The target is a bacterial toxin of the BrnT family, the toxic half of a toxin–antitoxin pair. The site of interest spans a stretch of its beta sheet, the neighbouring loops and the helix near its C-terminus. The binder is an antibody Fv, with each chain numbered sequentially from its first residue. Every structure and binding outcome here is a computed prediction, with no measured affinity behind it.

Target sequence: MNHLTFEWDSAKDASNLMKHGVSFSEAKTVFTDEFARLIADPDHSEDEDRFLLLGTSINSRLLVVCHCIREGEVIRVISARKADKRERKVYEGYRNA

Starting antibody: VH: QVQLVQSGAEVKKPGASVKVSCKASGYNLLHTRFHWVRQAPGQRLEWMGWISPIGGVTRYSQKFQDRVTITRDTSTTTAYMELSSLRSEDTAVYYCALQSLDITKRYFDIWGQGTMVTVSS VL: DIVMTQSPDSLAVSLGERATINCKSSQSLVNEYLEKNFLAWYQQKPGQPPNLLIYWASTRASGVPDRFSGSGSGTDFTLTISSLQAEDVAVYYCHQGYSSSHTFGGGTKVEIK

Co-folded model of the target and the binder:
């Protein structure tokens, strides 16, 4: 984790916090979750370099973090939201498996 | 595209340790687990464990958990498997393989070439 | 651990004939939320690493000939080679990725009769 580099648009961070109650500073902490997993992005799945990471933040919230990976292994955070009920059940089931 | 290149064959005495490397080349390796699978001559494939690039989480087979250590170096995209207290039964080909962190892709589509480890007195 | 049991241990089949390999798991490999059977098949030739043939029980990996097909669900799975070719002589393994502690079947050696 300490060698991971993150970036984001500050206006998107502010907008995401207002809309979803999640700052990108919190979202990046999902990358420390030992059980985080990628899930399908039904809205942007085909030709995008975008990924959805499902995992818990440092504040113990289960989040879905939309991100891409930039040159030099830089993680660009695009959006973040709380996981829904289905996603939570998947996460809990995978963690115990 | 993605390729796994393992370190060369090793000959060891009982009681020693061996450390095998697996260097990955390719795109987006932050989203892949490295698995280690071994195969003794004429025997079945035997899963040893994995390491996730996210958080450095490891999972080991119960059979090997007291003797195996899997590590990684994300800057060089290399995984390592160290097996200690070697016995003659540990003579095998050791493979690394990749698994996507995608929650549905639970299979190994990319394998390293294998590393023969021979343990003999 | 989920026990994977293959049968038969070896199989001799004439060129152009059907080969059938069975795999049973000690528990269901289906995840109801993801709607996938986490069962894969690999082909391994001497001196080579395993090569992925089938995943999700019945989906052929890229480049795998149509003569290879997988079927089954839950605990009972089958790999079928509809018309055996000379290059299909190999050992075939089933593999479960349902749990994070993966396991393989014992293998089935396929030979030409």
């Amino acid at each position: 984790m300490n060698h991971l580099t993150f970036e984001w648009d500050s206006a998107k961070d502010a907008s995401n916090l207002m809309k979803h109650g999640v700052s990108f500073s919190e979202a990046k902490t999902v990358f420390t979750d030992e059980f985080a997993r990628l899930i399908a992005d039904p809205d942007h799945s085909e030709d995008e370099d975008r990924f959805l990471l499902l995992g818990t933040s440092i504040n113990s919230r289960l989040l879905v973090v939309c991100h891409c990976i930039r040159e030099g292994e830089v993680i660009r955070v695009i959006s973040a939201r709380k996981a829904d009920k289905r996603e939570r059940k998947v996460y809990e089931g995978y963690r115990n498996a | 595209q993605v390729q796994l290149v393992q370190s060369g064959a090793e000959v060891k005495k009982p009681g020693a340790s061996v450390k095998v490397s697996c260097k990955a080349s390719g795109y987006n390796l932050l989203h892949t687990r490295f698995h280690w699978v071994r195969q003794a001559p004429g025997q079945r494939l035997e899963w040893m464990g994995w390491i996730s690039p996210i958080g450095g989480v490891t999972r080991y087979s119960q059979k090997f958990q007291d003797r195996v250590t899997i590590t990684r170096d994300t800057s060089t995209t290399t995984a390592y498997m160290e097996l200690s207290s070697l016995r003659s039964e540990d003579t095998a080909v050791y493979y690394c393989a990749l698994q996507s962190l995608d929650i549905t892709k639970r299979y190994f589509d990319i394998w390293g070439q294998g590393t023969m480890v021979t343990v003999s007195s | 651990d989920i026990v994977m049991t293959q049968s038969p241990d070896s199989l001799a089949v004439s060129l152009g004939e059907r080969a059938t390999i069975n795999c049973k798991s000690s528990q269901s490999l289906v995840n109801e939320y993801l709607e996938k059977n986490f069962l894969a098949w690999y082909q391994q030739k001497p001196g080579q690493p395993p090569n992925l043939l089938i995943y999700w029980a019945s989906t052929r990996a890229s480049g795998v000939p149509d003569r290879f097909s997988g079927s089954g669900s839950g605990t009972d799975f089958t790999l079928t080679i509809s018309s055996l070719q000379a290059e299909d002589v190999a050992v075939y393994y089933c593999h479960q990725g349902y749990s994070s502690s993966h396991t393989f079947g014992g293998g089935t050696k396929v030979e030409i009769k």

At the outset, heavy-chain Leu30 and His31 rest on the target's sheet around Ile69. Heavy-chain Leu101 and Ile103 form backbone hydrogen bonds with target Leu38, while light-chain Tyr33 touches target Val90 in the helix. Each mutant is built on, and compared with, the best design so far, called the parent sequence.

## Mutant 1: heavy-chain Y27R + G55R + light-chain S100F

The predicted effect of these replacements on binding is a reduction. In the parent sequence, heavy-chain Tyr27 has no stable contact, heavy-chain Gly55 grazes target Phe31, and light-chain Ser100 grazes target Ala97. The mutant cannot be placed reliably on the target. Added bulk at the two small residues may be responsible, but no replacement can be singled out.

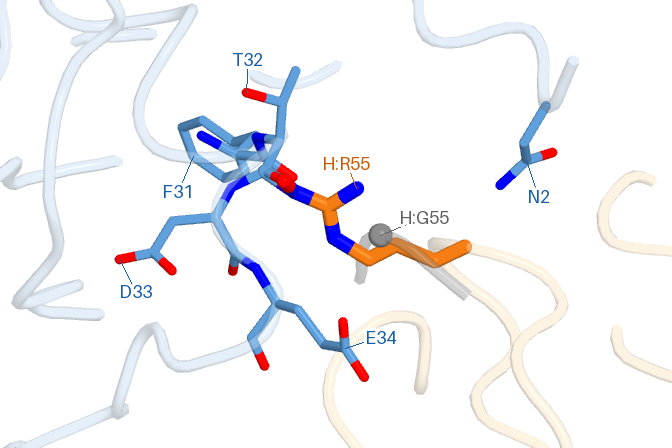
Heavy-chain G55R near target Phe31, Thr32, Asp33 and Glu34, with the old side chain gray, the new one orange and target residues blue. Throughout, dashed lines are the polar contacts of just the one model drawn; the discussion ignores those that don't recur across predictions.

## Mutant 2: light-chain N31Y

In the modelled complex, N31Y is a strongly affinity-enhancing change. Light-chain Asn31, in CDR-L1, makes no lasting contact. Tyrosine lies against target Gly93, Tyr94 and Ala97 and hydrogen-bonds to the backbone of Gly93 and Tyr94. Glycine leaves the helix surface open, which probably suits a flat ring with a polar tip. Hydrogen bonds also appear between heavy-chain Gly55 and target Phe31, and between light-chain Tyr33 and target Arg86. This mutant becomes the parent sequence.

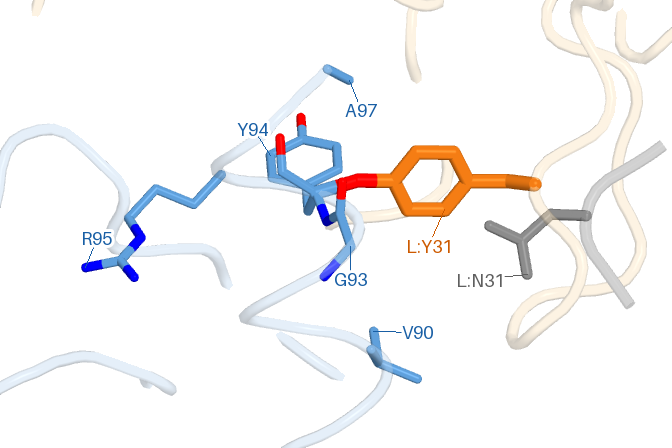
Light-chain N31Y beside target Val90, Gly93, Tyr94 and Ala97.

## Mutant 3: heavy-chain Q99E

Q99E is expected to lower affinity sharply. Heavy-chain Gln99, in CDR-H3, does not steadily touch the target, and the mutant has no dependable pose, so contacts offer no explanation. A new negative charge might disturb the loop that meets target Leu38. The parent sequence stays.

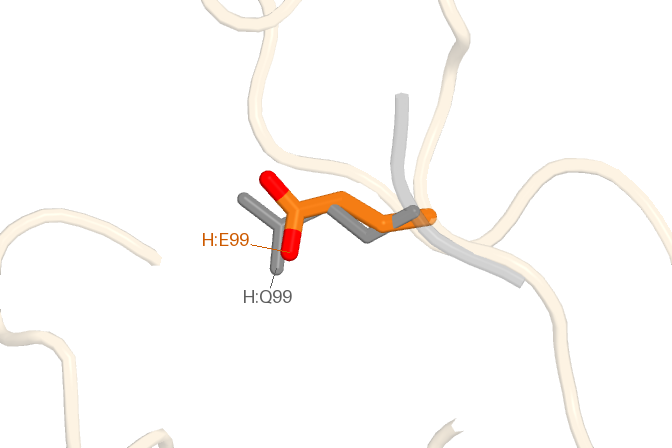
Heavy-chain Q99E laid onto the parent's pose, with no target residue close enough to draw.

## Mutant 4: light-chain E32S

Within the light chain, E32S greatly decreases predicted affinity. Glu32 has no persistent target contact, yet with serine the binding mode becomes uncertain. The glutamate may help position its neighbour, light-chain Tyr31, although the contacts do not show this. It is retained.

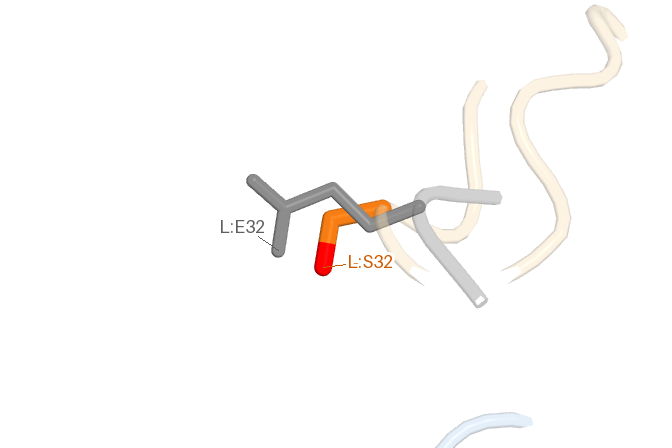
Light-chain E32S laid onto the parent's pose, with no target residue in range.

## Mutant 5: heavy-chain V57S + S100T + light-chain E32S

The complex bearing these replacements is likely much looser than with the parent sequence. Of the original residues, only heavy-chain Val57 has a steady partner, target Glu34. No trustworthy pose emerges. Since E32S alone is heavily penalized, this result says little about the heavy-chain replacements.

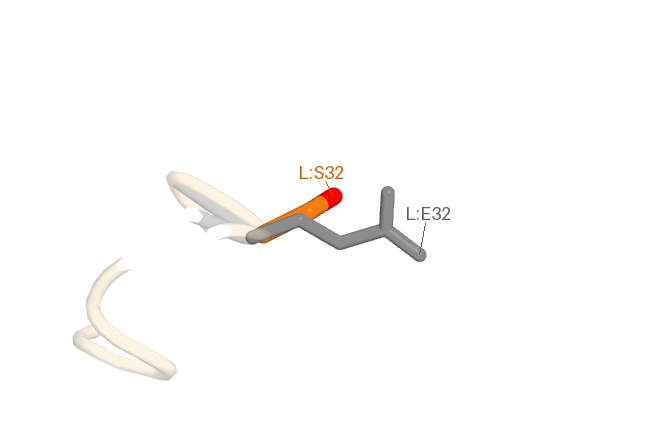
Light-chain E32S in this combination, overlaid on the parent's pose with no target residue nearby.

## Mutant 6: heavy-chain L30V + L101W + R106K

The computed effect on binding is a large reduction. All the replaced residues work at the interface: Leu30 against target Ile69 and Glu73, Leu101 against target Arg37 and Leu38, and Arg106 against target Tyr94. The mutant's position is unresolved. Valine and lysine may reach less well, and tryptophan may crowd the backbone pairing with Leu38, but these possibilities cannot be separated.

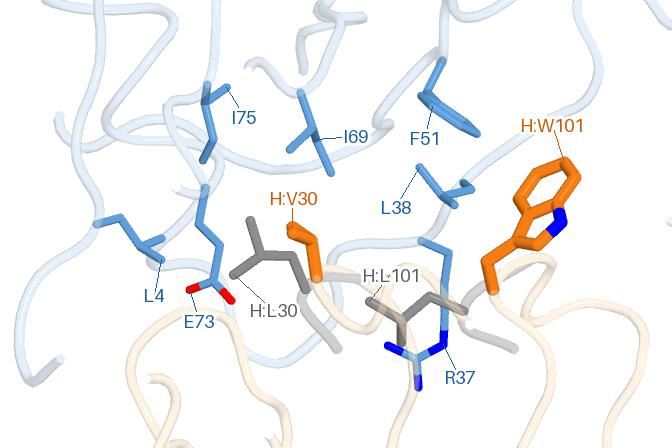
Heavy-chain L101W and L30V overlaid on the parent's pose, near target Arg37, Leu38, Phe51, Ile69 and Glu73.

## Mutant 7: heavy-chain H31L + I103E + light-chain Y31Q

This variant is predicted to be strongly affinity-reducing. Heavy-chain His31 normally nestles among target Leu38, Phe51, His67 and Ile69, hydrogen-bonding to His67, which a leucine side chain cannot do. Heavy-chain Ile103, which lies against target Arg37 and pairs with the Leu38 backbone, becomes charged. Light-chain Tyr31 loses its ring. With no reliable pose, any of these could account for the drop.

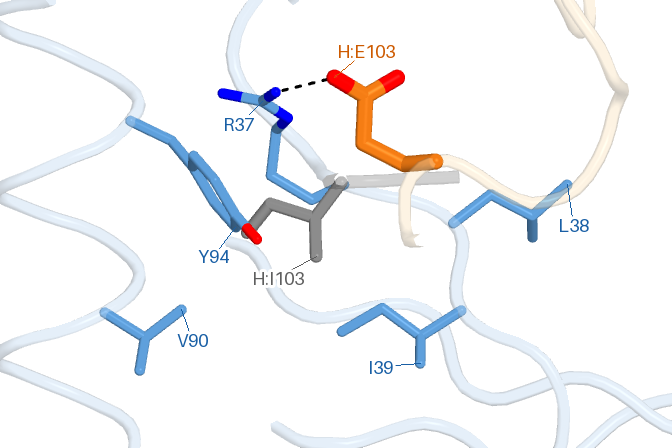
Heavy-chain I103E with target Arg37, Leu38, Ile39, Val90 and Tyr94.

## Mutant 8: heavy-chain R33Y + light-chain Y31W + S99E

These replacements are expected to lower affinity substantially. Heavy-chain Tyr33 swaps an arginine's like-charge approach to target Arg37 for a hydrogen bond, which looks helpful. Light-chain Trp31, however, covers target Gly93 and Tyr94 without the tyrosine's backbone hydrogen bonds or its Ala97 contact. Light-chain position 99 stays free of steady contacts. Elsewhere, heavy-chain Ile54 gains target Thr32, while heavy-chain Gly55 loses its bond to target Phe31 and light-chain Tyr98 leaves target Ala97. The missing hydroxyl at light-chain 31 is a plausible, unisolated cause.

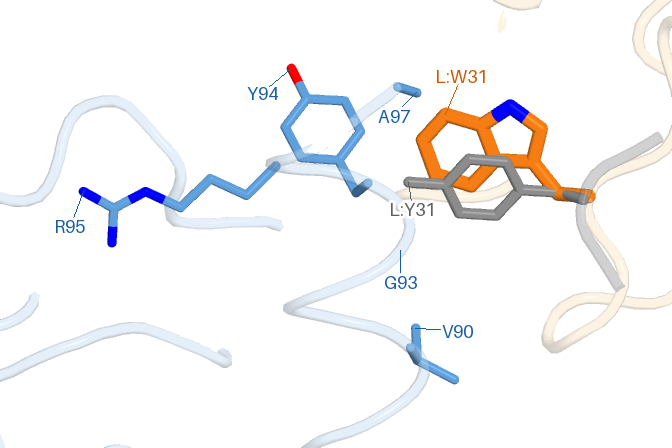
Light-chain Y31W beside target Gly93, Tyr94 and Ala97.

## Mutant 9: heavy-chain S100T

Within the heavy chain, S100T markedly decreases predicted affinity. Ser100 has no stable target contact, and the threonine mutant yields no convincing pose. The contacts leave this unexplained, though a branched side chain next to heavy-chain Leu101 might distort CDR-H3. Serine stays.

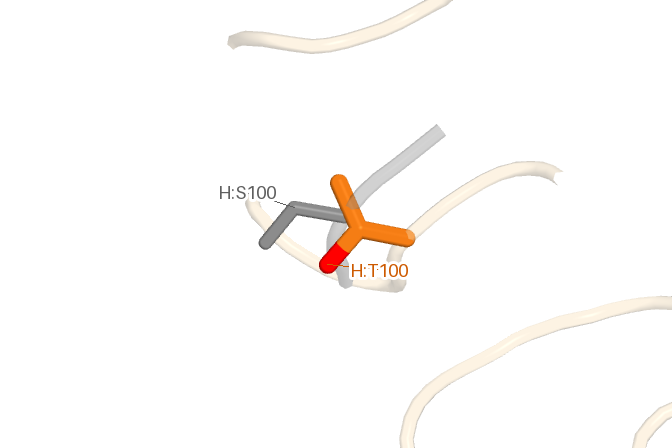
Heavy-chain S100T, with no target residue close enough to show.

## Mutant 10: heavy-chain V57S + light-chain Y31D + E35D

This complex is likely looser than with the parent sequence. Heavy-chain Ser57 keeps the valine's contact with target Glu34, and light-chain position 35 remains uninvolved. Light-chain Asp31 touches and hydrogen-bonds to target Tyr94 but no longer covers Gly93 or Ala97. Light-chain Leu34 and Ser100 pick up target Tyr94 and Asn96 respectively, while heavy-chain His31 loses its packing against target His67 and light-chain Tyr98 leaves target Ala97. Together with the tryptophan result, this suggests that light-chain 31 needs both ring and hydroxyl.

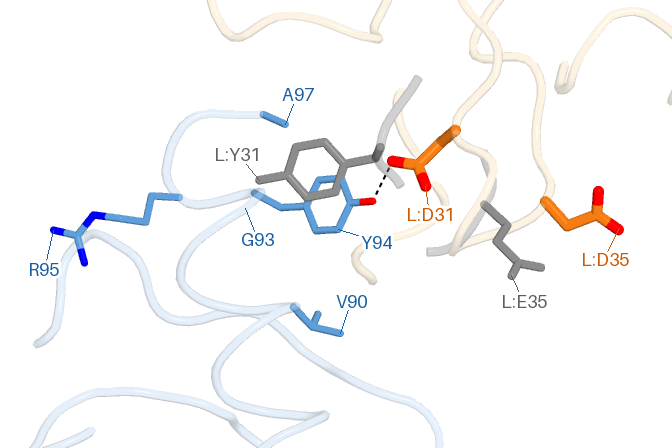
Light-chain Y31D and E35D, shown with target Val90, Gly93, Tyr94 and Ala97.

## Mutant 11: heavy-chain P53L + V57S + light-chain H102T

The predicted effect on binding is an improvement. Heavy-chain Leu53 gives up the proline's faint contact with target Leu4, Ser57 still meets target Glu34, and light-chain position 102 has no steady contact either way. The gains are indirect: heavy-chain Ile54 now reaches target Leu4, and heavy-chain Arg33 hydrogen-bonds to target Tyr94 and the Glu34 backbone, although heavy-chain Gly55 loses its bond to target Phe31. CDR-H2 may have resettled, but credit belongs to the set, which is carried forward whole.

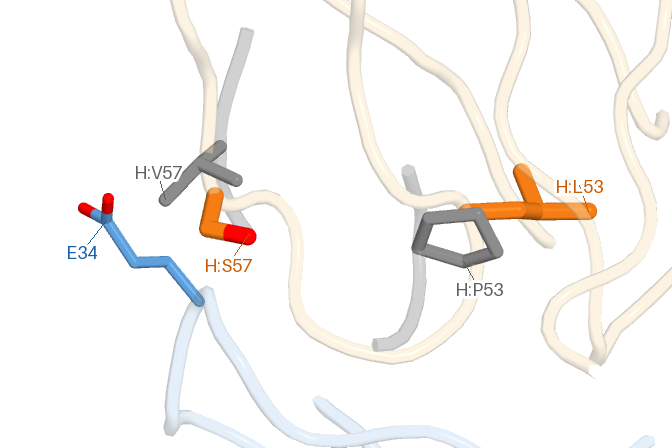
Heavy-chain V57S and P53L with target Glu34.

## Mutant 12: heavy-chain R33N + light-chain Y33Q

In the model, this variant is affinity-enhancing. Heavy-chain Arg33 makes hydrogen bonds but holds a positive charge near target Arg37. Asparagine sheds both the bonds and the charge, and only brushes Arg37. Light-chain Gln33 loses the backbone bond to target Arg86, keeps Lys89 and adds Val90. Heavy-chain Leu101 now packs against target Arg37, while backbone bonds to that arginine from heavy-chain Ser100, Leu101 and Asp102 disappear. Relief of repulsion may outweigh the lost bonds, though R33Y also removed the charge, in a combination that fared poorly. Both replacements join the parent sequence.

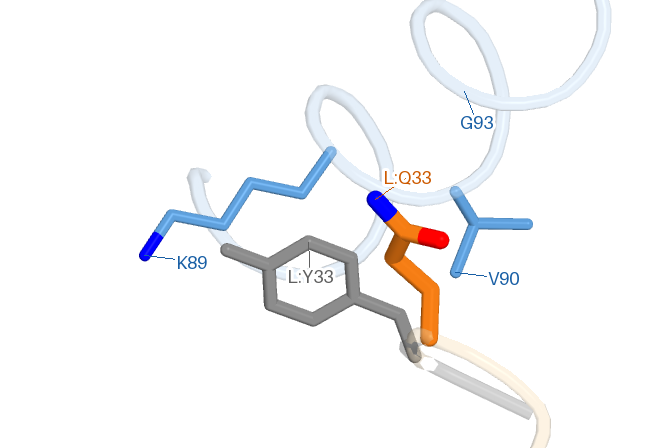
Light-chain Y33Q beside target Lys89, Val90 and Gly93.

## Mutant 13: heavy-chain R106E

R106E is expected to lower affinity. Like the arginine, heavy-chain Glu106 lies against target Tyr94, and it adds a salt bridge to target Arg37. Heavy-chain Ile103 also gains Tyr94, while heavy-chain Trp50 loses target Glu34. These contacts do not readily explain the decline. Arginine's flat guanidinium group may simply suit the tyrosine ring better, and it is kept.

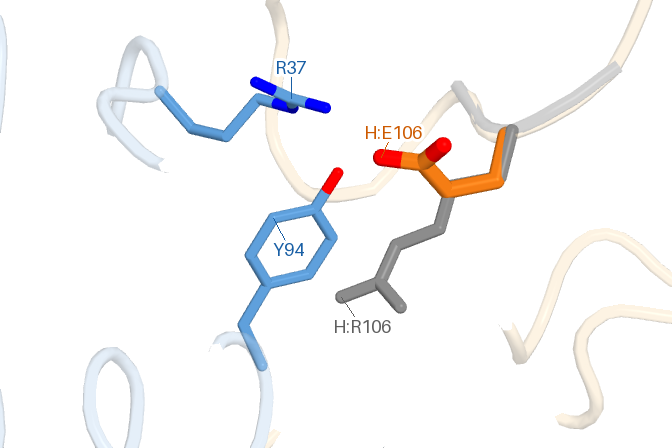
Heavy-chain R106E with target Arg37 and Tyr94.

## Mutant 14: light-chain L34F

Within the light chain, L34F leaves predicted affinity about the same. Leucine and phenylalanine both rest on target Val90, and the larger ring finds no further partner. Either hydrophobic side chain seems adequate, and the parent sequence keeps leucine.

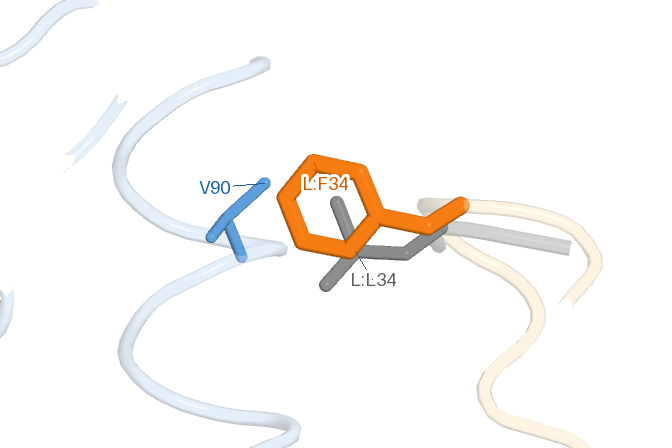
Light-chain L34F against target Val90.

## Mutant 15: heavy-chain T58I + light-chain Q33Y

This complex is likely no different in strength from that of the parent sequence. Heavy-chain position 58 only skims target Glu34 with either residue. Restoring light-chain Tyr33 recovers the backbone bond to target Arg86 and preserves contact with Lys89 and Val90. This hints that heavy-chain R33N drove the gain in mutant 12, although T58I clouds the comparison. Neither replacement is kept.

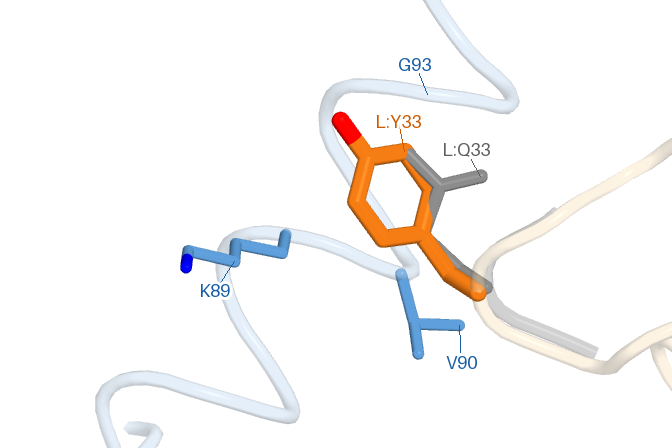
Light-chain Q33Y beside target Lys89, Val90 and Gly93.

## Mutant 16: heavy-chain G55R

The predicted effect of G55R on binding is a large reduction. Heavy-chain Gly55 lightly touches target Phe31 and Thr32. Arginine spreads across target Phe31 through Glu34 and hydrogen-bonds to the Asp33 backbone, but brings positive charge near target Arg37. Heavy-chain Trp50 and Ser57 lose target Glu34, and heavy-chain Ile54 loses target Ile75, though heavy-chain Ile103 gains target Tyr94. Repulsion and displacement of CDR-H2 probably outweigh the new contacts, which would also fit mutant 1.

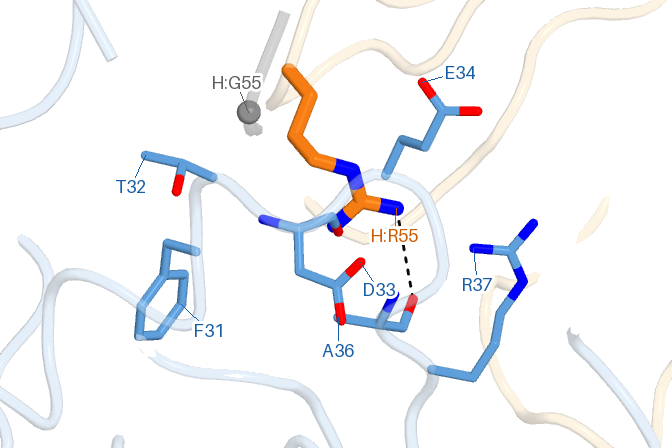
Heavy-chain G55R among target Phe31, Thr32, Asp33, Glu34 and Arg37.

## The resulting design

The best design overall is mutant 12, which carries heavy-chain R33N + P53L + V57S and light-chain N31Y + Y33Q + H102T. It is predicted to bind far better than the starting antibody, with a confidently modelled interface.

Final antibody: VH: QVQLVQSGAEVKKPGASVKVSCKASGYNLLHTNFHWVRQAPGQRLEWMGWISLIGGSTRYSQKFQDRVTITRDTSTTTAYMELSSLRSEDTAVYYCALQSLDITKRYFDIWGQGTMVTVSS VL: DIVMTQSPDSLAVSLGERATINCKSSQSLVYEQLEKNFLAWYQQKPGQPPNLLIYWASTRASGVPDRFSGSGSGTDFTLTISSLQAEDVAVYYCHQGYSSSTTFGGGTKVEIK

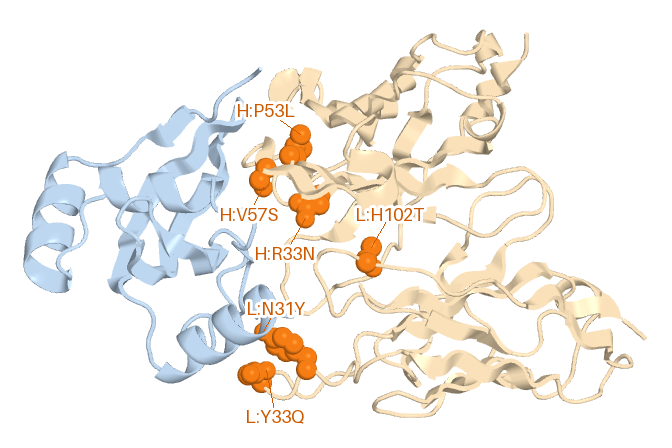
The final complex, with the target pale blue, the binder pale orange and side chains that differ from the start as orange spheres.

On the target's helix, the predictions favor tyrosine at light-chain 31, covering target Gly93 and Tyr94 and hydrogen-bonding to the backbone. They prefer arginine at heavy-chain 106 against target Tyr94, and accept leucine or phenylalanine at light-chain 34 against target Val90.

At the centre, the favored design keeps hydrophobic heavy-chain Leu101 and Ile103 paired with the target's Leu38 backbone. Heavy-chain His31 supplies a polar ring for target His67, and heavy-chain Leu30 covers target Ile69, though none of these was varied alone. Heavy-chain Ile54 fills the hydrophobic patch of target Leu4, Phe31 and Ile75. Heavy-chain Trp50 and Ser57 flank target Glu34, which forms a salt bridge with heavy-chain Arg59.

Near target Arg37, the predictions appear to favor small, neutral residues at heavy-chain 33 and 55 over arginine. They also argue against disturbing heavy-chain Gln99, heavy-chain Ser100 or light-chain Glu32, where even modest replacements are costly despite the lack of steady target contact by the original side chains.